Nanobody mutations at the surface of CutA

The nanobody covers a mixed surface on the divalent-cation tolerance protein CutA from Verrucomicrobiota: helices with exposed hydrophobic side chains, an adjoining loop, and strands bearing aromatic and acidic residues.

Target sequence: MIERQNGTDEEVLICLTTFPDAEKASQIGTVWVESQLAACLNFLPGAESIYRWEGKIESSSEVLAIVKTTRGRLPELEASLQELHPYELPEFLILSPEGGSAEYLKWVRGETTLDKSPS

Starting nanobody: EVQLVESGGGVVQPGRSLRLSCAASGFTIKYHTVHWVRQAPGKGLEWIGNIELLGTKNYNPSLKSLVTISRDDSTNTLYLQMNSLRAEDTAIYYCARERKLRRGGSPGGYNLGYWGKGTLVTVSS

Computed backbone of the complex, before any changes:
């Protein structure tokens, strides 16, 4: 069953960021899943990035990360990205899926709901 | 503002043990790789070891049997335990953290851009 989304705190979001290598991606992604800031991440190695920086065209090899999270977790996820990410200016783009399979969306919401039991 | 403050140095006799502390402020220590480095009088910097984001510890092979690095996340503090101290262990001991990269930047080795002022350890017989 397809569920359409409406922009509440439970809205499932896709965030894009890039890492300089697989080790950083794995370390930081593990922290985000353990902290329930993300339900999961998909890493795509072998990304070639081309961009202009300070007047020069540069290229680099990066790991693209597709982060599945929820709107309610975004402020803390962004703060964690600013603290943990190895770049001074990390990519952080937010995409809003129109919808998805209801059970998948439910799973993402469940994995990004804070567990307050061990306070 | 990122700050690192070492403490616990002093004069010790050979063969004794000493634990150094590194109090971190302005960042959460468990989310960063933090290093111990020392400099003996008249010598260059010598890397001792580090503790990484997920708790993995790496040591200079020549010092591995003599030192232990640990971290207390609740007090935001890094520790260096040193055992069986020798006169050649006399040095200023620093803790240090990596500085962030601009995108596409990848300097060789560690980019240690935040340093404490150091704590002096003198091993005197």
């Amino acid at each position: 069953m397809i569920e359409r989304q409406n922009g509440t705190d439970e809205e499932v979001l896709i965030c894009l960021t890039t890492f300089p290598d697989a080790e950083k991606a794995s370390q930081i992604g593990t922290v985000w899943v353990e902290s329930q800031l993300a339900a999961c991440l998909n890493f795509l190695p072998g990304a070639e990035s081309i961009y202009r920086w300070e007047g020069k065209i540069e290229s680099s090899s990066e790991v693209l990360a597709i982060v599945k999270t929820t709107r309610g977790r975004l402020p803390e996820l962004e703060a964690s990205l600013q603290e943990l990410h190895p770049y001074e200016l990390p990519e952080f783009l937010i995409l809003s899926p129109e919808g998805g399979s209801a059970e998948y969306l439910k799973w993402v919401r469940g994995e990004t709901t804070l567990d307050k039991s061990p306070s | 503002e990122v700050q690192l403050v070492e403490s616990g140095g002093g004069v010790v006799q050979p063969g004794r043990s000493l634990r150094l502390s590194c109090a971190a402020s302005g960042f959460t220590i468990k989310y960063h790789t933090v290093h111990w480095v020392r400099q003996a009088p008249g010598k260059g910097l010598e890397w001792i070891g580090n503790i990484e984001l997920l708790g993995t510890k790496n040591y200079n092979p020549s010092l591995k049997s003599l030192v232990t690095i640990s971290r207390d996340d609740s007090t935001n503090t890094l520790y260096l335990q040193m055992n069986s101290l020798r006169a050649e262990d006399t040095a200023i001991y620093y803790c240090a953290r990596e500085r962030k990269l601009r995108r596409g930047g990848s300097p060789g080795g560690y980019n240690l851009g935040y340093w404490g002022k150091g704590t002096l350890v003198t091993v005197s017989s």

All structures and outcomes here are computed, and none is measured in an experiment. Residues are numbered sequentially along each chain, without an antibody numbering scheme. Mutated residues belong to the binder, and the partners they touch belong to the target. Each candidate is made from, and compared with, the parent sequence, meaning the best design so far.

Problem 1. Tyrosine 31 to lysine, leucine 53 to valine and arginine 102 to threonine alter CDR1, CDR2 and CDR3 respectively. Tyr31 rests on target Val31 and Leu84, and Leu53 on Gln27, Ile28 and Val31. Arg102 lies against Trp53 and forms a salt bridge with Glu58. How does the candidate fare?

Solution. Predicted binding is greatly reduced, and no reliable pose emerges. Lost packing and a lost salt bridge are plausible causes, but their effects cannot be separated here.

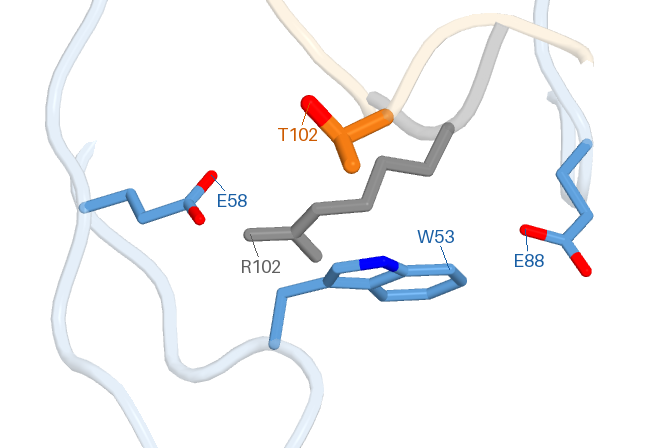
Arginine 102 to threonine, with the old side chain gray, the new one orange, and target Trp53, Glu58 and Glu88 blue. The close-ups each come from a single predicted structure, whose polar contacts are dashed; the text goes by what most predictions agree on, which may be fewer bonds.

Problem 2. In CDR3, Arg103 hydrogen-bonds to target Ser49, contacts Tyr51 and Tyr87, and pairs with Glu62. What does arginine 103 to tryptophan do?

Solution. The predicted effect is negative, and the binder cannot be placed with confidence. A bulky neutral ring probably cannot replace arginine's charge pairing.

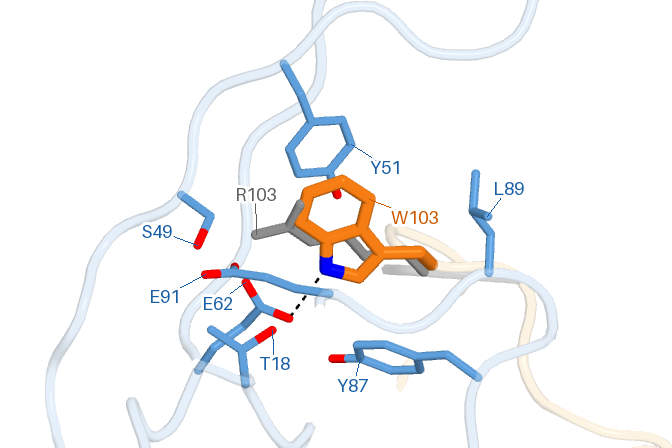
Arginine 103 to tryptophan, near target Ser49, Tyr51, Glu62 and Tyr87.

Problem 3. Leu101 in CDR3 makes backbone-to-backbone hydrogen bonds with target Pro86 and Glu88. What follows from leucine 101 to methionine?

Solution. Predicted binding is improved, and Met101 enters the parent sequence. The backbone bonds persist, while the side chain settles against Pro20, Pro86 and Tyr87. Flexible methionine may fit this spot more easily than leucine.

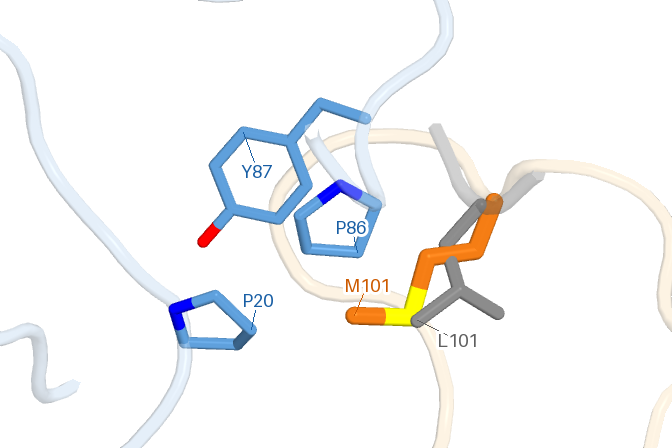
Leucine 101 to methionine, beside target Pro20, Pro86 and Tyr87.

Problem 4. Phe27 in CDR1 only grazes target Glu83. Does phenylalanine 27 to tyrosine matter?

Solution. Predicted binding is essentially unchanged, so the parent sequence stays. Tyrosine remains just as peripheral, and its hydroxyl apparently adds nothing useful.

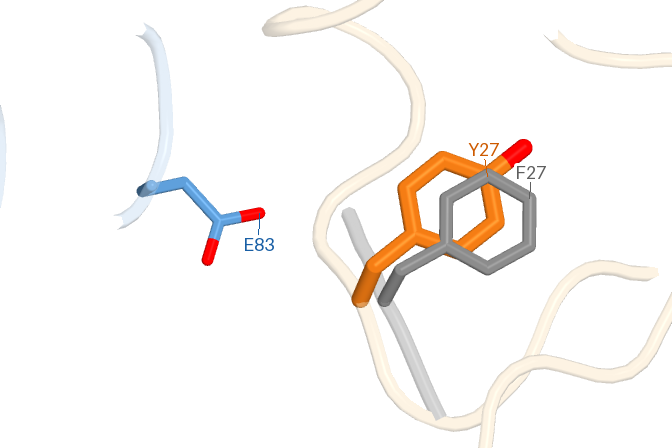
Phenylalanine 27 to tyrosine, near target Glu83.

Problem 5. This candidate combines glutamate 52 to lysine, methionine 101 to leucine and arginine 102 to lysine. Glu52 in CDR2 hydrogen-bonds to target Gln27 and sits near the like-charged Glu23. Met101 holds the loop around Pro86, and Arg102 engages Trp53 and Glu58. What is the result?

Solution. The candidate comes out far behind in the prediction, with no dependable pose. Undoing the methionine gain probably contributes, but the role of either lysine is unresolved.

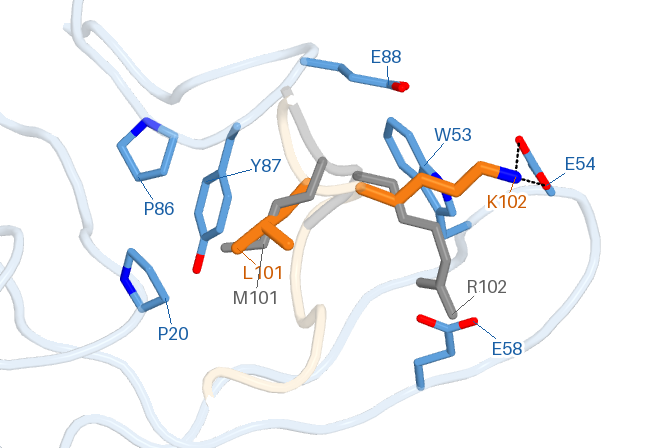
Methionine 101 to leucine and arginine 102 to lysine, near target Pro20, Trp53, Glu58 and Pro86.

Problem 6. Leu53 lies on target Gln27, Ile28 and Val31. What does leucine 53 to valine do alone?

Solution. The predicted effect is about neutral, and leucine is retained. The shorter valine only brushes Val31, but binder Tyr31 now packs there, which may compensate.

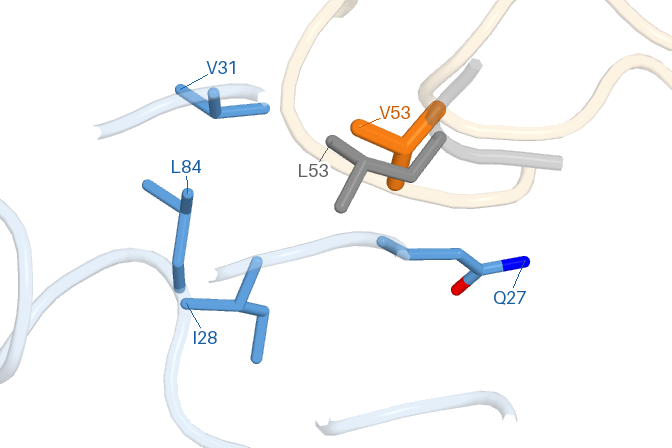
Leucine 53 to valine, with target Gln27, Ile28, Val31 and Leu84.

Problem 7. Arg102 reaches target Trp53 and Glu58. How does arginine 102 to glycine compare?

Solution. The mutation is computed to be unfavorable. Glycine makes only glancing contact with Trp53 and Tyr87, and binder Arg103 loses its packing against Glu62. The missing side-chain packing and salt bridge likely account for the decline.

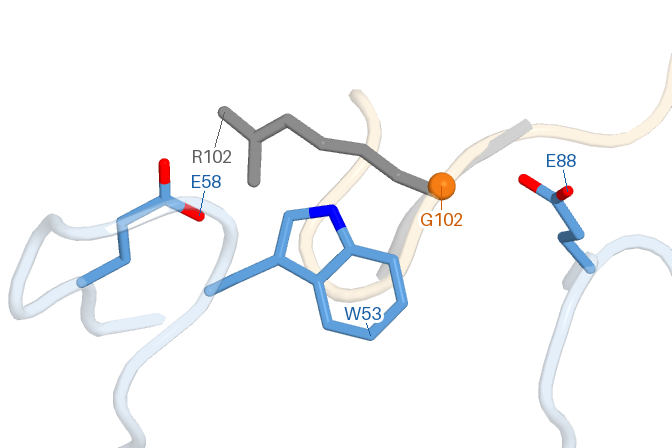
Arginine 102 to glycine, near target Trp53, Glu58 and Glu88.

Problem 8. Thr33 in CDR1 has no consistent target partner. What comes of threonine 33 to alanine?

Solution. The candidate comes out about level in the prediction and is not adopted. Alanine also finds no steady partner, so there seems to be little to gain or lose.

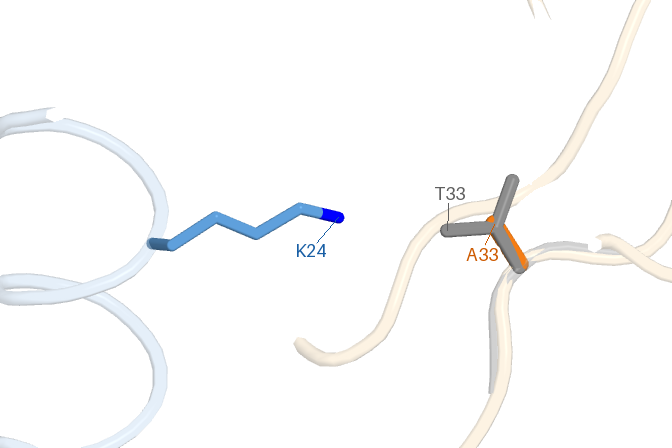
Threonine 33 to alanine, near target Lys24.

Problem 9. Tyrosine 31 to methionine accompanies lysine 100 to phenylalanine and arginine 103 to leucine. In the parent sequence, Tyr31 touches target Glu83 and Leu84. Lys100 in CDR3 hydrogen-bonds to the backbone of Gln82, Glu83 and His85 and lies along Pro86, Tyr87 and Glu88. Arg103 meets Ser49, Tyr51, Glu62 and Tyr87. What happens?

Solution. This is expected to be a much weaker binder, and its placement is uncertain. Phenylalanine and leucine side chains cannot donate hydrogen bonds or pair with acids, which may explain the loss.

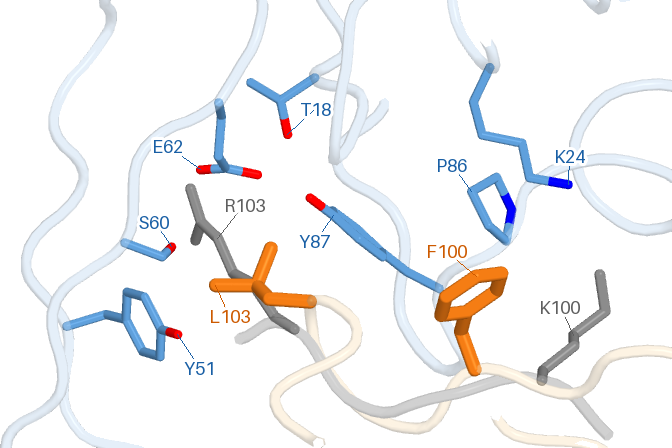
Lysine 100 to phenylalanine and arginine 103 to leucine, near target Tyr51, Glu62, Pro86 and Tyr87.

Problem 10. Tyr31 contacts target Glu83 and Leu84, Leu54 in CDR2 rests on Gln27 and Thr30, and Gly104 in CDR3 skims Tyr51 and Ser60. What do tyrosine 31 to tryptophan, leucine 54 to aspartate and glycine 104 to lysine do together?

Solution. Predicted binding is reduced. Trp31 adds contact with Val31, and Lys104 meets Pro20 and Ser60, but Asp54 scarcely reaches Gln27. Binder Leu53 and Arg103 lose packing against Val31 and Glu62 respectively. These losses may outweigh the additions.

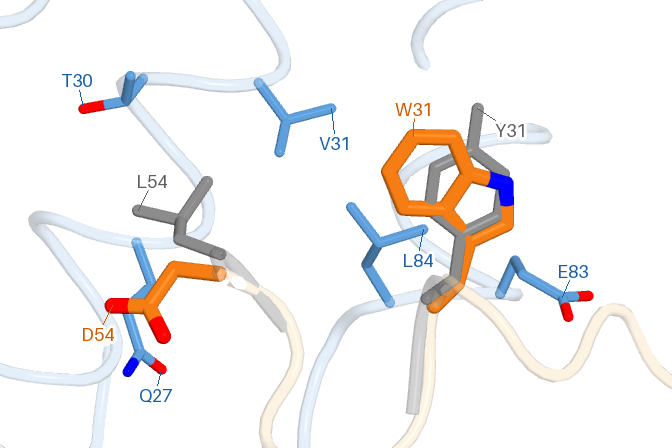
Tyrosine 31 to tryptophan and leucine 54 to aspartate, with target Gln27, Thr30, Val31, Glu83 and Leu84.

Problem 11. Binder Tyr31, Leu53 and Leu54 together cover the target helices at Gln27, Ile28, Thr30, Val31, Glu83 and Leu84. What results from tyrosine 31 to asparagine, leucine 53 to threonine and leucine 54 to valine?

Solution. The predicted effect is negative, and the pose shifts. Asn31 touches Glu83, Thr53 hydrogen-bonds to the Leu84 backbone, and Val54 meets Gln27, Val31 and Leu84. Binder Glu52 leaves Glu23 and Gln27 for a salt bridge with Lys24. The smaller side chains probably cover the helices less well.

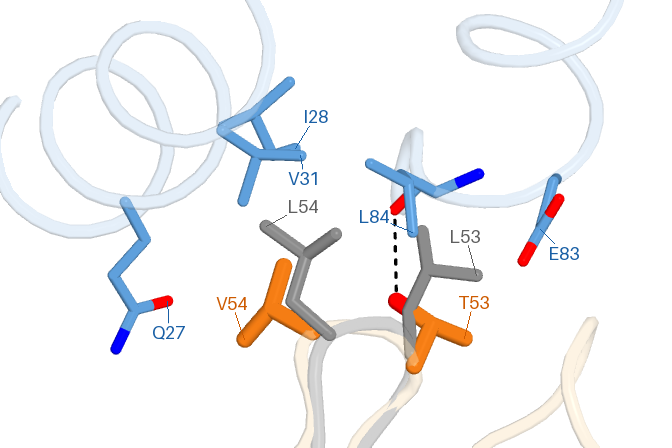
Leucine 54 to valine and leucine 53 to threonine, with the old binder laid onto the new pose, near target Gln27, Val31 and Leu84.

Problem 12. Glu52 bonds to target Gln27, Met101 contacts Pro20 and the Pro86 loop, and Arg103 meets Ser49, Tyr51, Glu62 and Tyr87. How do glutamate 52 to serine, methionine 101 to glutamine and arginine 103 to valine fare?

Solution. The combination is computed to be unfavorable. Ser52 hardly reaches Gln27, binder Leu53 leaves Ile28, and Gln101 keeps its backbone bonds and Tyr87 contact. Val103 still touches both tyrosines, and its backbone and that of binder Gly104 bond to Tyr51. Losing the Glu62 salt bridge is one likely cost.

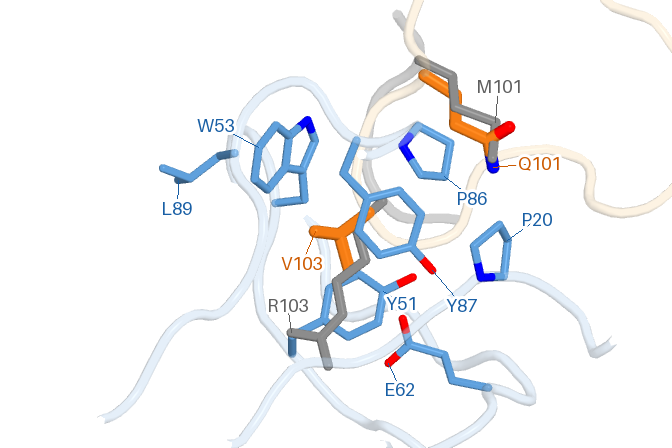
Arginine 103 to valine and methionine 101 to glutamine, near target Pro20, Tyr51, Glu62 and Tyr87.

Problem 13. The Met101 side chain sits against target Pro20, Pro86 and Tyr87. What about methionine 101 to threonine?

Solution. Predicted binding is roughly unchanged, and methionine stays. Threonine keeps the backbone bonds but loses the packing, so packing alone does not explain methionine's advantage over leucine.

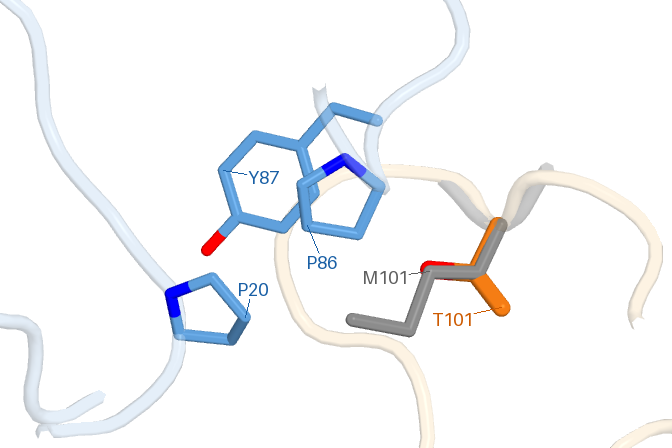
Methionine 101 to threonine, beside target Pro20, Pro86 and Tyr87.

Problem 14. Arg102 leans on target Trp53 and pairs with Glu58. What does arginine 102 to valine bring?

Solution. The candidate is expected to be a weaker binder. Valine preserves contact with Trp53 but cannot pair with Glu58, suggesting that the salt bridge matters.

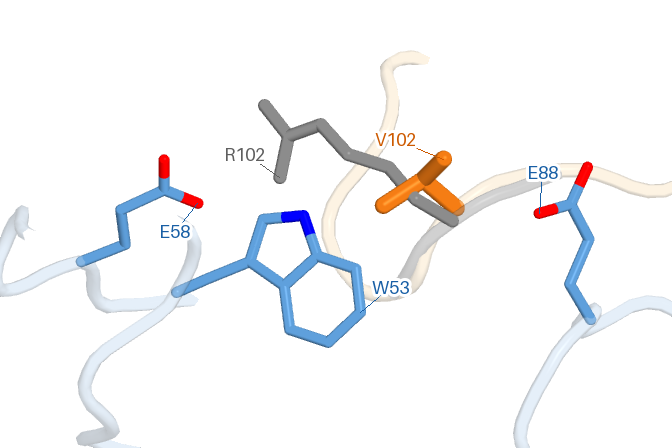
Arginine 102 to valine, near target Trp53, Glu58 and Glu88.

Problem 15. Tyr31 contacts target Glu83 and Leu84, while Thr33 and CDR3's Gly105 lack steady partners. What follows from tyrosine 31 to tryptophan, threonine 33 to aspartate and glycine 105 to glutamate?

Solution. The candidate comes out ahead in the prediction, and all three mutations are kept. Trp31 spans Val31, Glu83 and Leu84, Asp33 forms a salt bridge with Lys24, and Glu105 has no lasting contact. Broader packing and the new charge pair may both help, though neither is tested alone.

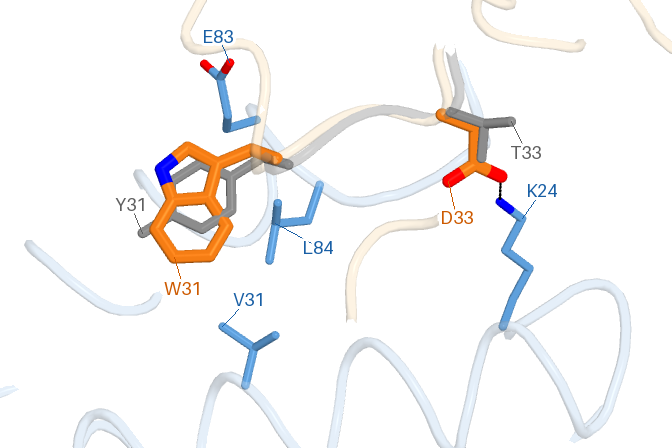
Tyrosine 31 to tryptophan and threonine 33 to aspartate, with target Lys24, Val31, Glu83 and Leu84.

The best design is candidate 15, carrying Trp31, Asp33, Met101 and Glu105. Its predicted binding is greatly improved over the start, and its modelled interface is moderately confident.

Final sequence: EVQLVESGGGVVQPGRSLRLSCAASGFTIKWHDVHWVRQAPGKGLEWIGNIELLGTKNYNPSLKSLVTISRDDSTNTLYLQMNSLRAEDTAIYYCARERKMRRGESPGGYNLGYWGKGTLVTVSS

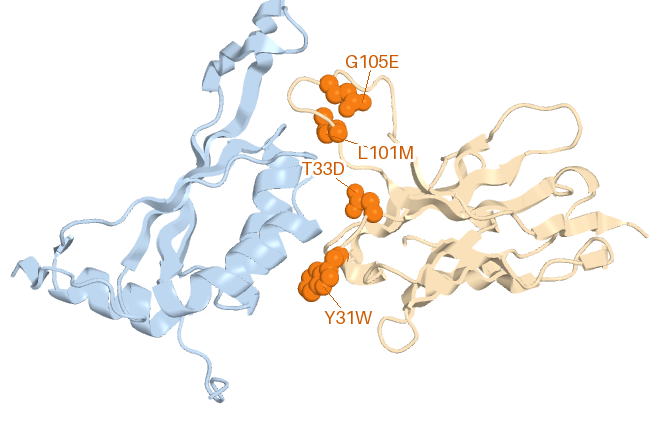
The whole final complex, with the target pale blue, the binder pale orange, and side chains that differ from the start as orange spheres.

The predictions favor a binder with a positively charged CDR3 core: Lys100 bonding to the target backbone, Arg102 at Trp53 and Glu58, and Arg103 among Ser49, Tyr51, Glu62 and Tyr87. Single mutations support both arginines, whereas Lys100 changes only in combination. Position 101 holds the target loop through its backbone, with methionine preferred to leucine and threonine about as good as methionine.

Over the target helices, the predictions favor a large aromatic at binder position 31, hydrophobic residues at 53 and 54, and possibly an acid at 33 facing Lys24. Tyrosine at 27 and valine at 53 are tolerated. They disfavor replacing either arginine with a neutral residue, or shrinking positions 31, 53 and 54 together.